A nanobody against ribosomal protein uS8, one candidate at a time

We start with a nanobody of 115 residues that has no settled way of sitting on its target: the prediction cannot place it with confidence. That target is uS8, a protein of the small ribosomal subunit, here from a bacterium of the Parcubacteria group. Every structure and verdict we discuss reflects how a prediction model sees the interface, and none comes from an experiment.

The target sequence is: MFSHKLKKTDIMDPLANFFSQIKNAQMVNKETLKVPYAKLKLAIAEVLVRTGYLESVERQGREVSRRMLVVKLKKDEDHPAIFGIRKVSKLGQRVYLPHKKIWPVRSGYGLAIISTPKGLMTDKEARKQGVGGEVICEVW

The starting nanobody is: QVQLVESGGALVQPGGSLRLSCAASGFALRIALVRWYRQAPGKEREWVAGMYVREGKTSYEDSVKGRFTISRDDARNTVYLQMNSLKPEDTAVYYCNVIIPRSYWGQGTQVTVSS

Folding the sequences together gives this model.
């Protein structure tokens, strides 16, 4: 019997949920958002902190089943806002690009998050460092 | 150059109504996040209401729910704040904040609720 198990997250979109929670918090000018932890959420949030979309992010909690990701939104009114996300690489359909083929998202209005051997980074960072990788998502 | 102009502030009696406007030039409000803030004398500026304009999704601060409504007019590139059942506590300078993707602010419009 072939046992190619699909991950439970394949029938849910936890990344879309995560960004929806951030969008709602931005709309109501909320300072802090707590969501269930996931390694991918932390990595993406760290990119968003580095690029000025978020103030900070940290993992909270000692037990795996109770672990939370605490996202602090910026208080100043000059930060960019997140309007949407599009998953690019999907289970069973991965998208890999060499650095020369990575192009600006929405003519420069957003960013792509690229998984590289050096970690998750933006399309601009990947081009500057001359590394390619898997395109995880586009954020705008 | 992006510009925002708030208008519609006035002196009104308690129980009255006003409609504030936030008109934009230089970009389309339809694709923006619009937020309304107010600042009473001696107080910190506080969030009042917000709207992701394209989706039409709105949210309101508890003290204004049911009294204030955000709406939009895409043809005029304008977002409105309809304020009903006004109270003296609503007295403040009201600011429009527009995010696309950078944040922009208007100069504010004075609302005074007094007999």
């Amino acid at each position: 019997m072939f046992s190619h198990k699909l991950k439970k997250t394949d029938i849910m979109d936890p990344l879309a949920n995560f960004f929806s929670q951030i969008k709602n918090a931005q709309m109501v000018n909320k300072e802090t958002l707590k969501v269930p932890y996931a390694k991918l959420k932390l990595a993406i949030a760290e990119v968003l902190v580095r690029t000025g979309y978020l103030e900070s992010v940290e993992r909270q909690g000692r037990e795996v089943s109770r672990r939370m990701l605490v996202v602090k939104l910026k208080k100043d009114e000059d930060h960019p806002a997140i309007f949407g996300i599009r998953k690019v690489s999907k289970l069973g359909q991965r998208v890999y690009l060499p650095h020369k083929k990575i192009w600006p998202v929405r003519s420069g209005y957003g960013l792509a998050i690229i998984s590289t051997p050096k970690g998750l980074m933006t399309d601009k960072e990947a081009r500057k460092q001359g590394v390619g990788g898997e395109v995880i998502c586009e954020v705008w | 150059q992006v510009q925002l102009v708030e208008s519609g502030g006035a002196l009104v009696q308690p129980g009255g109504s006003l409609r504030l406007s936030c008109a934009a030039s230089g970009f389309a409000l339809r694709i923006a996040l619009v937020r309304w803030y107010r600042q009473a004398p001696g107080k910190e500026r506080e969030w009042v209401a917000g709207m992701y304009v394209r989706e039409g999704k709105t949210s309101y601060e508890d003290s204004v729910k049911g009294r204030f409504t955000i709406s939009r007019d895409d043809a005029r590139n304008t977002v409105y704040l309809q304020m009903n059942s006004l109270k003296p506590e609503d007295t403040a300078v009201y600011y429009c904040n527009v995010i696309i993707p950078r944040s922009y602010w208007g100069q504010g419009t004075q609302v005074t609720v007094s007999s």

Residues are numbered sequentially along each chain, without an antibody numbering scheme. Each candidate makes one or two swaps in the running best and is compared with it. Swaps are always in the binder, and I will say when a residue belongs to the target.

We begin with G50Y, which replaces a glycine in CDR2 with a large aromatic residue. With no reliable pose, the glycine has no known partner. The swap is predicted to be deleterious. The tyrosine version cannot be placed either, so there are no contacts to explain the drop.

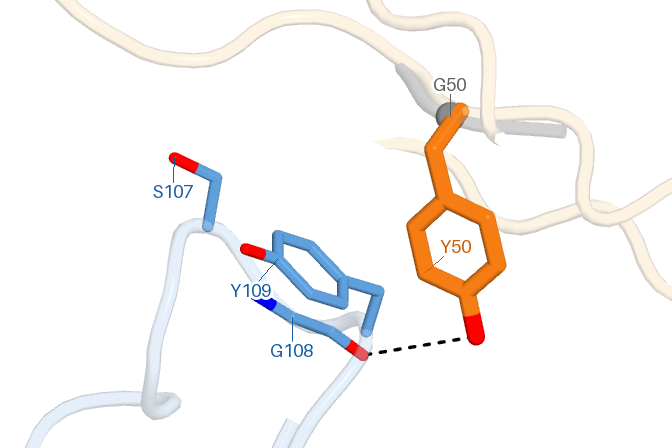
G50Y near target S107, G108 and Y109, with the old binder laid onto the new pose; in these close-ups the old side chain is gray, the new one orange and the target's residues blue. These views use one predicted model apiece and draw its polar contacts as dashes; a bond that most other predictions lack is treated as absent in the text.

The next candidate pairs I31V in CDR1 with G50A in CDR2, removing one carbon and adding another. Neither original residue has contacts we can trust. The calculation disfavors the pair. The pose remains uncertain, and this comparison cannot say which swap is responsible.

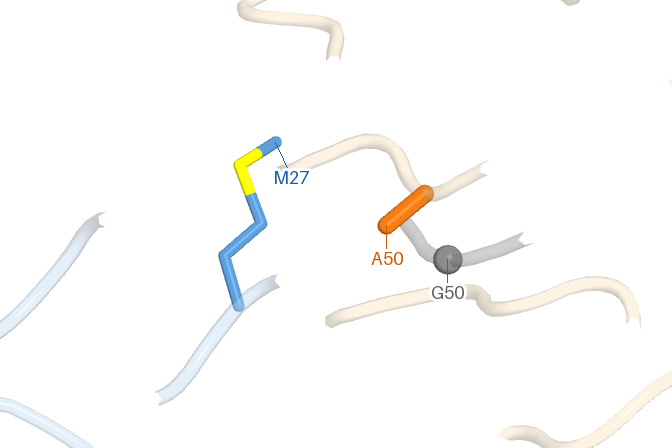
G50A, shown with target M27.

M51D puts a short, charged side chain in place of a greasy CDR2 methionine, again with no established partner. The result is a poorer predicted binder, still without a dependable pose. A charge may be unwelcome in the nanobody's own fold here, but that is a guess.

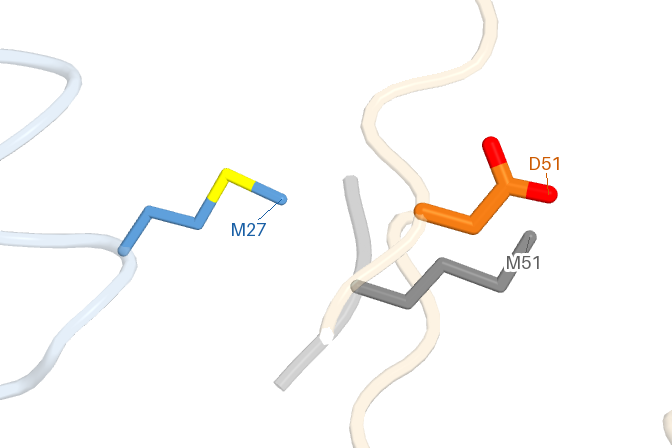
M51D, shown with target M27.

Now we move to CDR3 for I99L, which keeps the side chain's size and moves its branch one carbon farther from the backbone. The isoleucine has no assignable contacts. This swap is predicted to be beneficial, and it becomes the running best. We now have a credible pose, with L99 packed against target A81 in a loop, while CDR2 meets the target helix carrying K23, Q26 and M27. Perhaps leucine's shape lets CDR3 settle against that loop, though a single contact hardly explains the whole change.

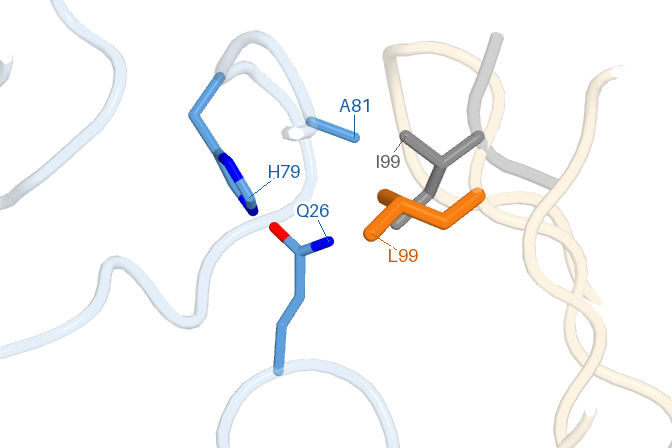
I99L, shown with target Q26, H79 and A81.

On that background come I31W and M51V. Binder I31 only grazes target F83, and binder M51 only grazes target M27. This candidate is inferior by the score, and the pose becomes uncertain again. Tryptophan may be too bulky at the edge of the site, or position 51 may need its methionine, which would also fit the aspartate result. We cannot separate the two.

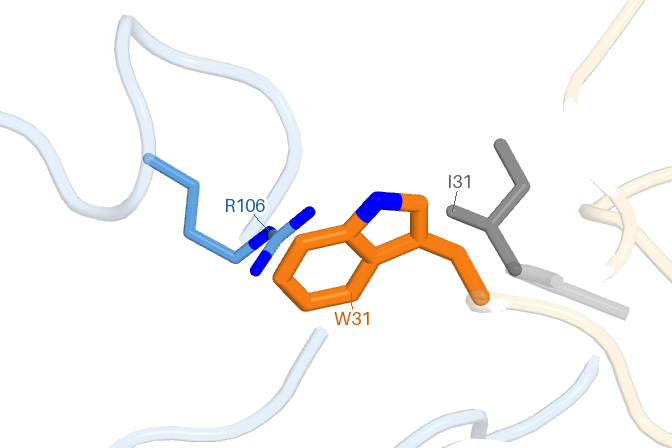
I31W, shown with target R106.

Y52F removes just a hydroxyl group from CDR2. The tyrosine hydrogen-bonds to the backbone of target K23 and I82 and to target Q26, and it lies against K23 and M27. The phenylalanine version is expected to be a much weaker binder. No reliable pose survives. Since the ring is retained, the likely cause is the missing hydroxyl: this pocket offers polar partners from both the helix and the loop, and phenylalanine's side chain can satisfy none of them.

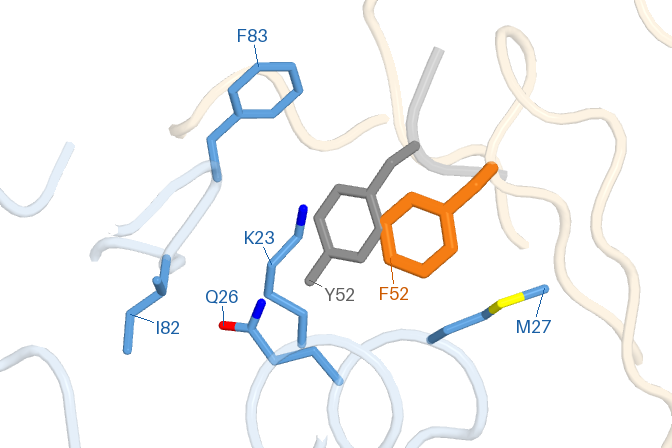
Y52F, shown with target K23, Q26, M27, I82 and F83.

Staying in CDR2, we try G50T with S59P. The glycine brushes target M27, and the serine rests against that same methionine. The calculation strongly disfavors this candidate, and it can no longer dock it confidently. Threonine may crowd the space around M27, and proline may disturb the binder's strand by removing a backbone NH. Every candidate that replaces G50 has fared worse, although only G50Y tests that position alone.

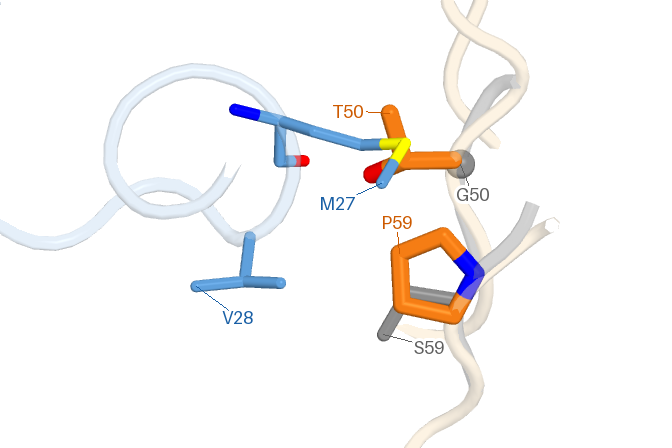
S59P and G50T with target M27 and V28, the variant laid onto the earlier design's pose.

R102N trades a long, positive CDR3 side chain for a short, neutral one. The arginine makes only glancing contact with target E77 and H79. The swap is predicted to be neutral, and the running best stays. Asparagine just reaches target H79 and P80, while binder S59 loses its packing on target M27. In this pose the arginine seems to contribute little, despite the acidic residues nearby.

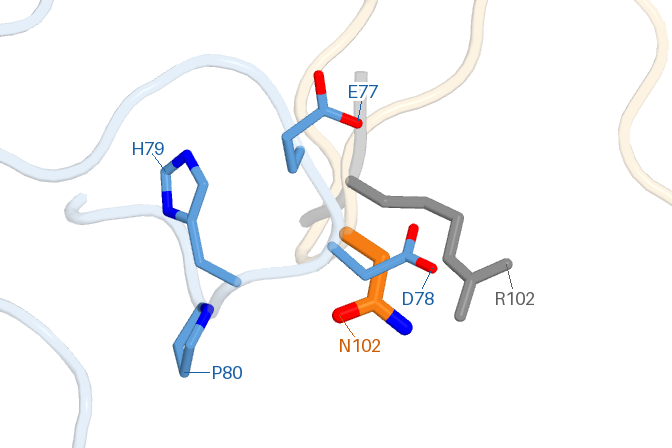
R102N, shown with target E77, D78, H79 and P80.

Next we combine L33G in CDR1 with P101V in CDR3. The leucine packs against target Q26 and M27, and the proline against target P80 and F83. This is a far poorer predicted binder, with no trustworthy pose. Glycine removes the whole side chain that covered part of the helix, which is a plausible cause, but valine also changes the CDR3 backbone's options, so the blame is unassigned.

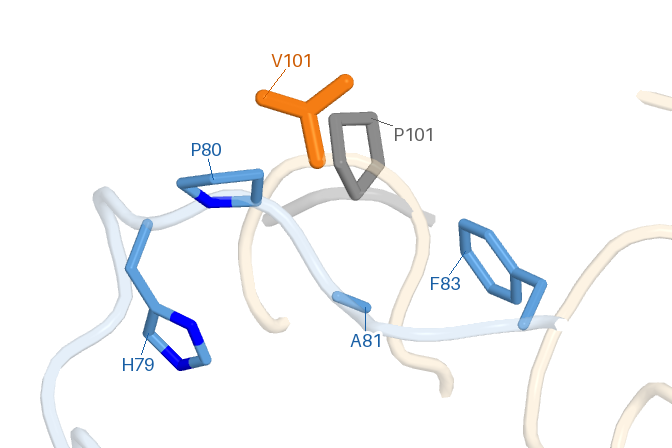
P101V with target H79, P80, A81 and F83, the variant laid onto the earlier design's pose.

I100L exchanges one isomer for another at a CDR3 position that leans on target F83. By the score the two designs are about level, so the swap is not kept. Leucine leans on F83 too. Apparently either aliphatic shape can meet that aromatic ring.

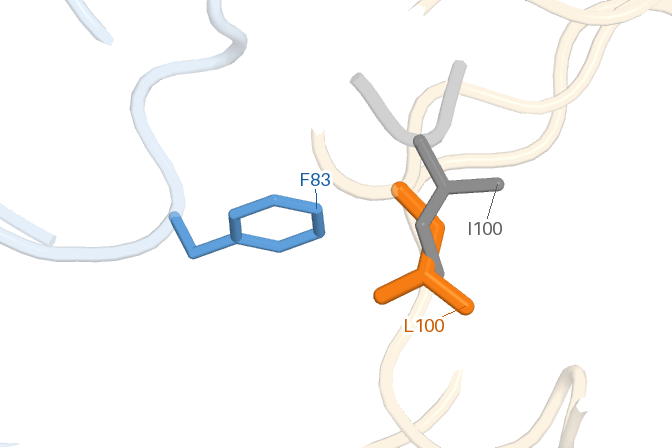
I100L, shown with target F83.

Then I31V returns, this time alone, shortening the residue that skims target F83. The calculation has no real preference, and the running best is unchanged. Valine skims F83 in the same way, and a backbone hydrogen bond between binder S103 and target E77 disappears without evident cost. Position 31 looks peripheral enough to spare a carbon.

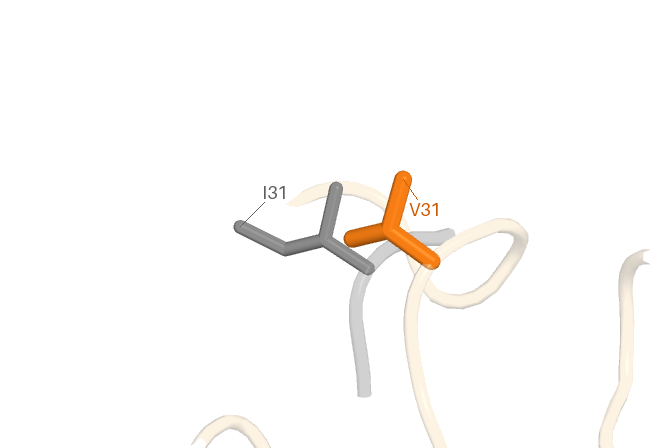
I31V, with no target residue close enough to be drawn.

The following candidate joins I31T with P101H. As before, the isoleucine is in slight contact with target F83, and the proline sits against target P80 and F83. The pair is superior by the score, and both swaps are carried forward. Threonine still grazes F83, histidine only brushes target H79 and P80, and binder I100 stops packing on F83, so the swapped residues' contacts do not explain the gain. In this design, however, binder R102 forms a salt bridge with target D78. Replacing the proline may let CDR3 lie differently along the target loop, though neither swap is tested alone.

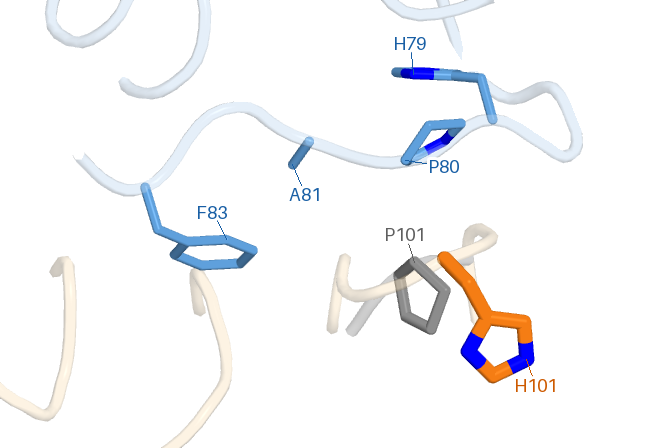
P101H, shown with target H79, P80, A81 and F83.

From there we try R102K with S103R. The arginine at 102 packs against target D78 and makes that salt bridge, while the serine lightly touches target E77 and D78. We get a candidate expected to bind much more weakly, and the prediction loses its hold on the pose. More positive charge facing an acidic loop is evidently not enough. Lysine may meet D78 less well, or a long arginine at 103 may keep the two backbones apart.

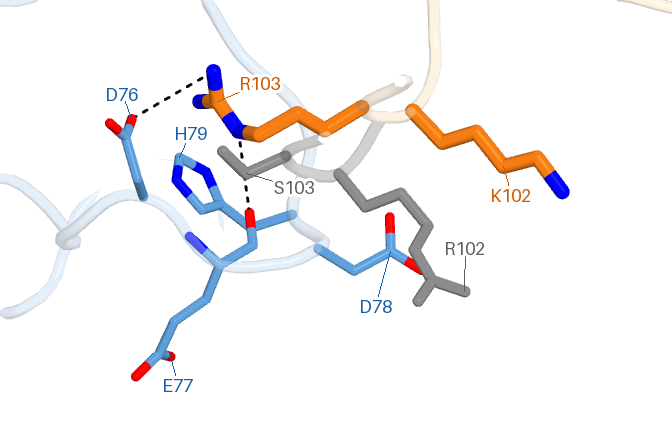
S103R and R102K, shown with target D76, E77, D78 and H79.

Now I100L comes back, together with R102H. In the running best, I100 makes a backbone-to-backbone hydrogen bond with target A81, and R102 has its packing and salt bridge with target D78. The calculation favors this candidate, which becomes the running best. Leucine keeps the backbone bond and restores packing on target F83. Histidine packs on D78 and hydrogen-bonds to it, and the backbone of binder S103 gains a hydrogen bond to D78 as well. The salt bridge thus seems dispensable when other polar contacts replace it. I100L was neutral earlier, but on a different background, so we cannot give histidine the credit alone.

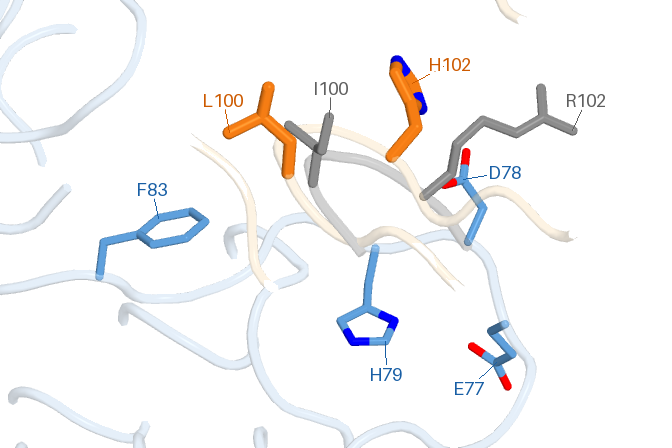
I100L and R102H, shown with target E77, D78, H79 and F83.

With L99V we revisit position 99, where the leucine now packs against target H79 and A81. The valine version is expected to be a stronger binder, and we keep it. Although smaller, valine contacts target P80 as well as H79 and A81. Elsewhere, binder L33 gains packing on A81, and binder R35 gains a hydrogen bond to H79. A shorter side chain probably lets the target loop come closer. Branching near the backbone cannot be the explanation by itself, because the original isoleucine has that too.

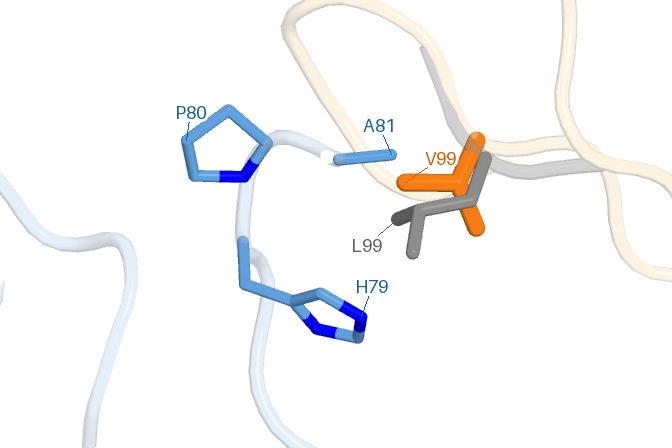
L99V, shown with target H79, P80 and A81.

That candidate is the best overall. It carries I31T, I99V, I100L, P101H and R102H, is far superior to the start by the score, and has a confidently predicted interface.

Its sequence is: QVQLVESGGALVQPGGSLRLSCAASGFALRTALVRWYRQAPGKEREWVAGMYVREGKTSYEDSVKGRFTISRDDARNTVYLQMNSLKPEDTAVYYCNVVLHHSYWGQGTQVTVSS

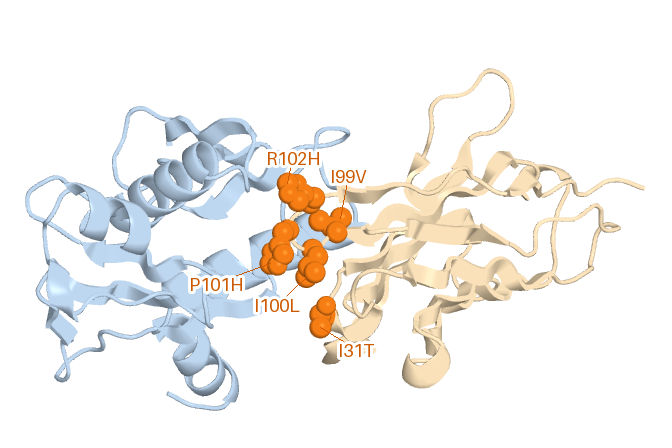
The whole final complex, with the target pale blue, the binder pale orange and the side chains that differ from the start as orange spheres.

So what does this target want? On the helix, the predictions favor a binder that surrounds target M27, here with L33, R35, W47, Y52, K57 and S59. The clearest requirement is tyrosine at binder position 52, whose hydroxyl appears to tie the helix to the loop. Around this patch, binder Y37 hydrogen-bonds to target N29, and binder E55 and R45 form salt bridges with target K23 and D76, respectively, although no swap tests these.

Along the target stretch from D78 to F83, the predictions favor a closely fitting CDR3: a compact hydrophobic valine at 99, an aliphatic residue at 100 against F83, and a hydrogen-bonding partner for D78 at 102. Backbone hydrogen bonds run from binder L100 to target A81 and from binder S103 to target H79. Histidine at 101, which ends up against target Y109, is favored in company with threonine at 31, a peripheral position that also accepts valine.

The predictions argue against removing the hydroxyl at 52, enlarging G50 or putting aspartate at 51. With less certainty, since these swaps come in pairs, they also discourage tryptophan at 31, valine at 51 or 101, glycine at 33, proline at 59, and lysine and arginine at 102 and 103. Against the acidic loop, they favor close packing and well-placed hydrogen bonds over added positive charge.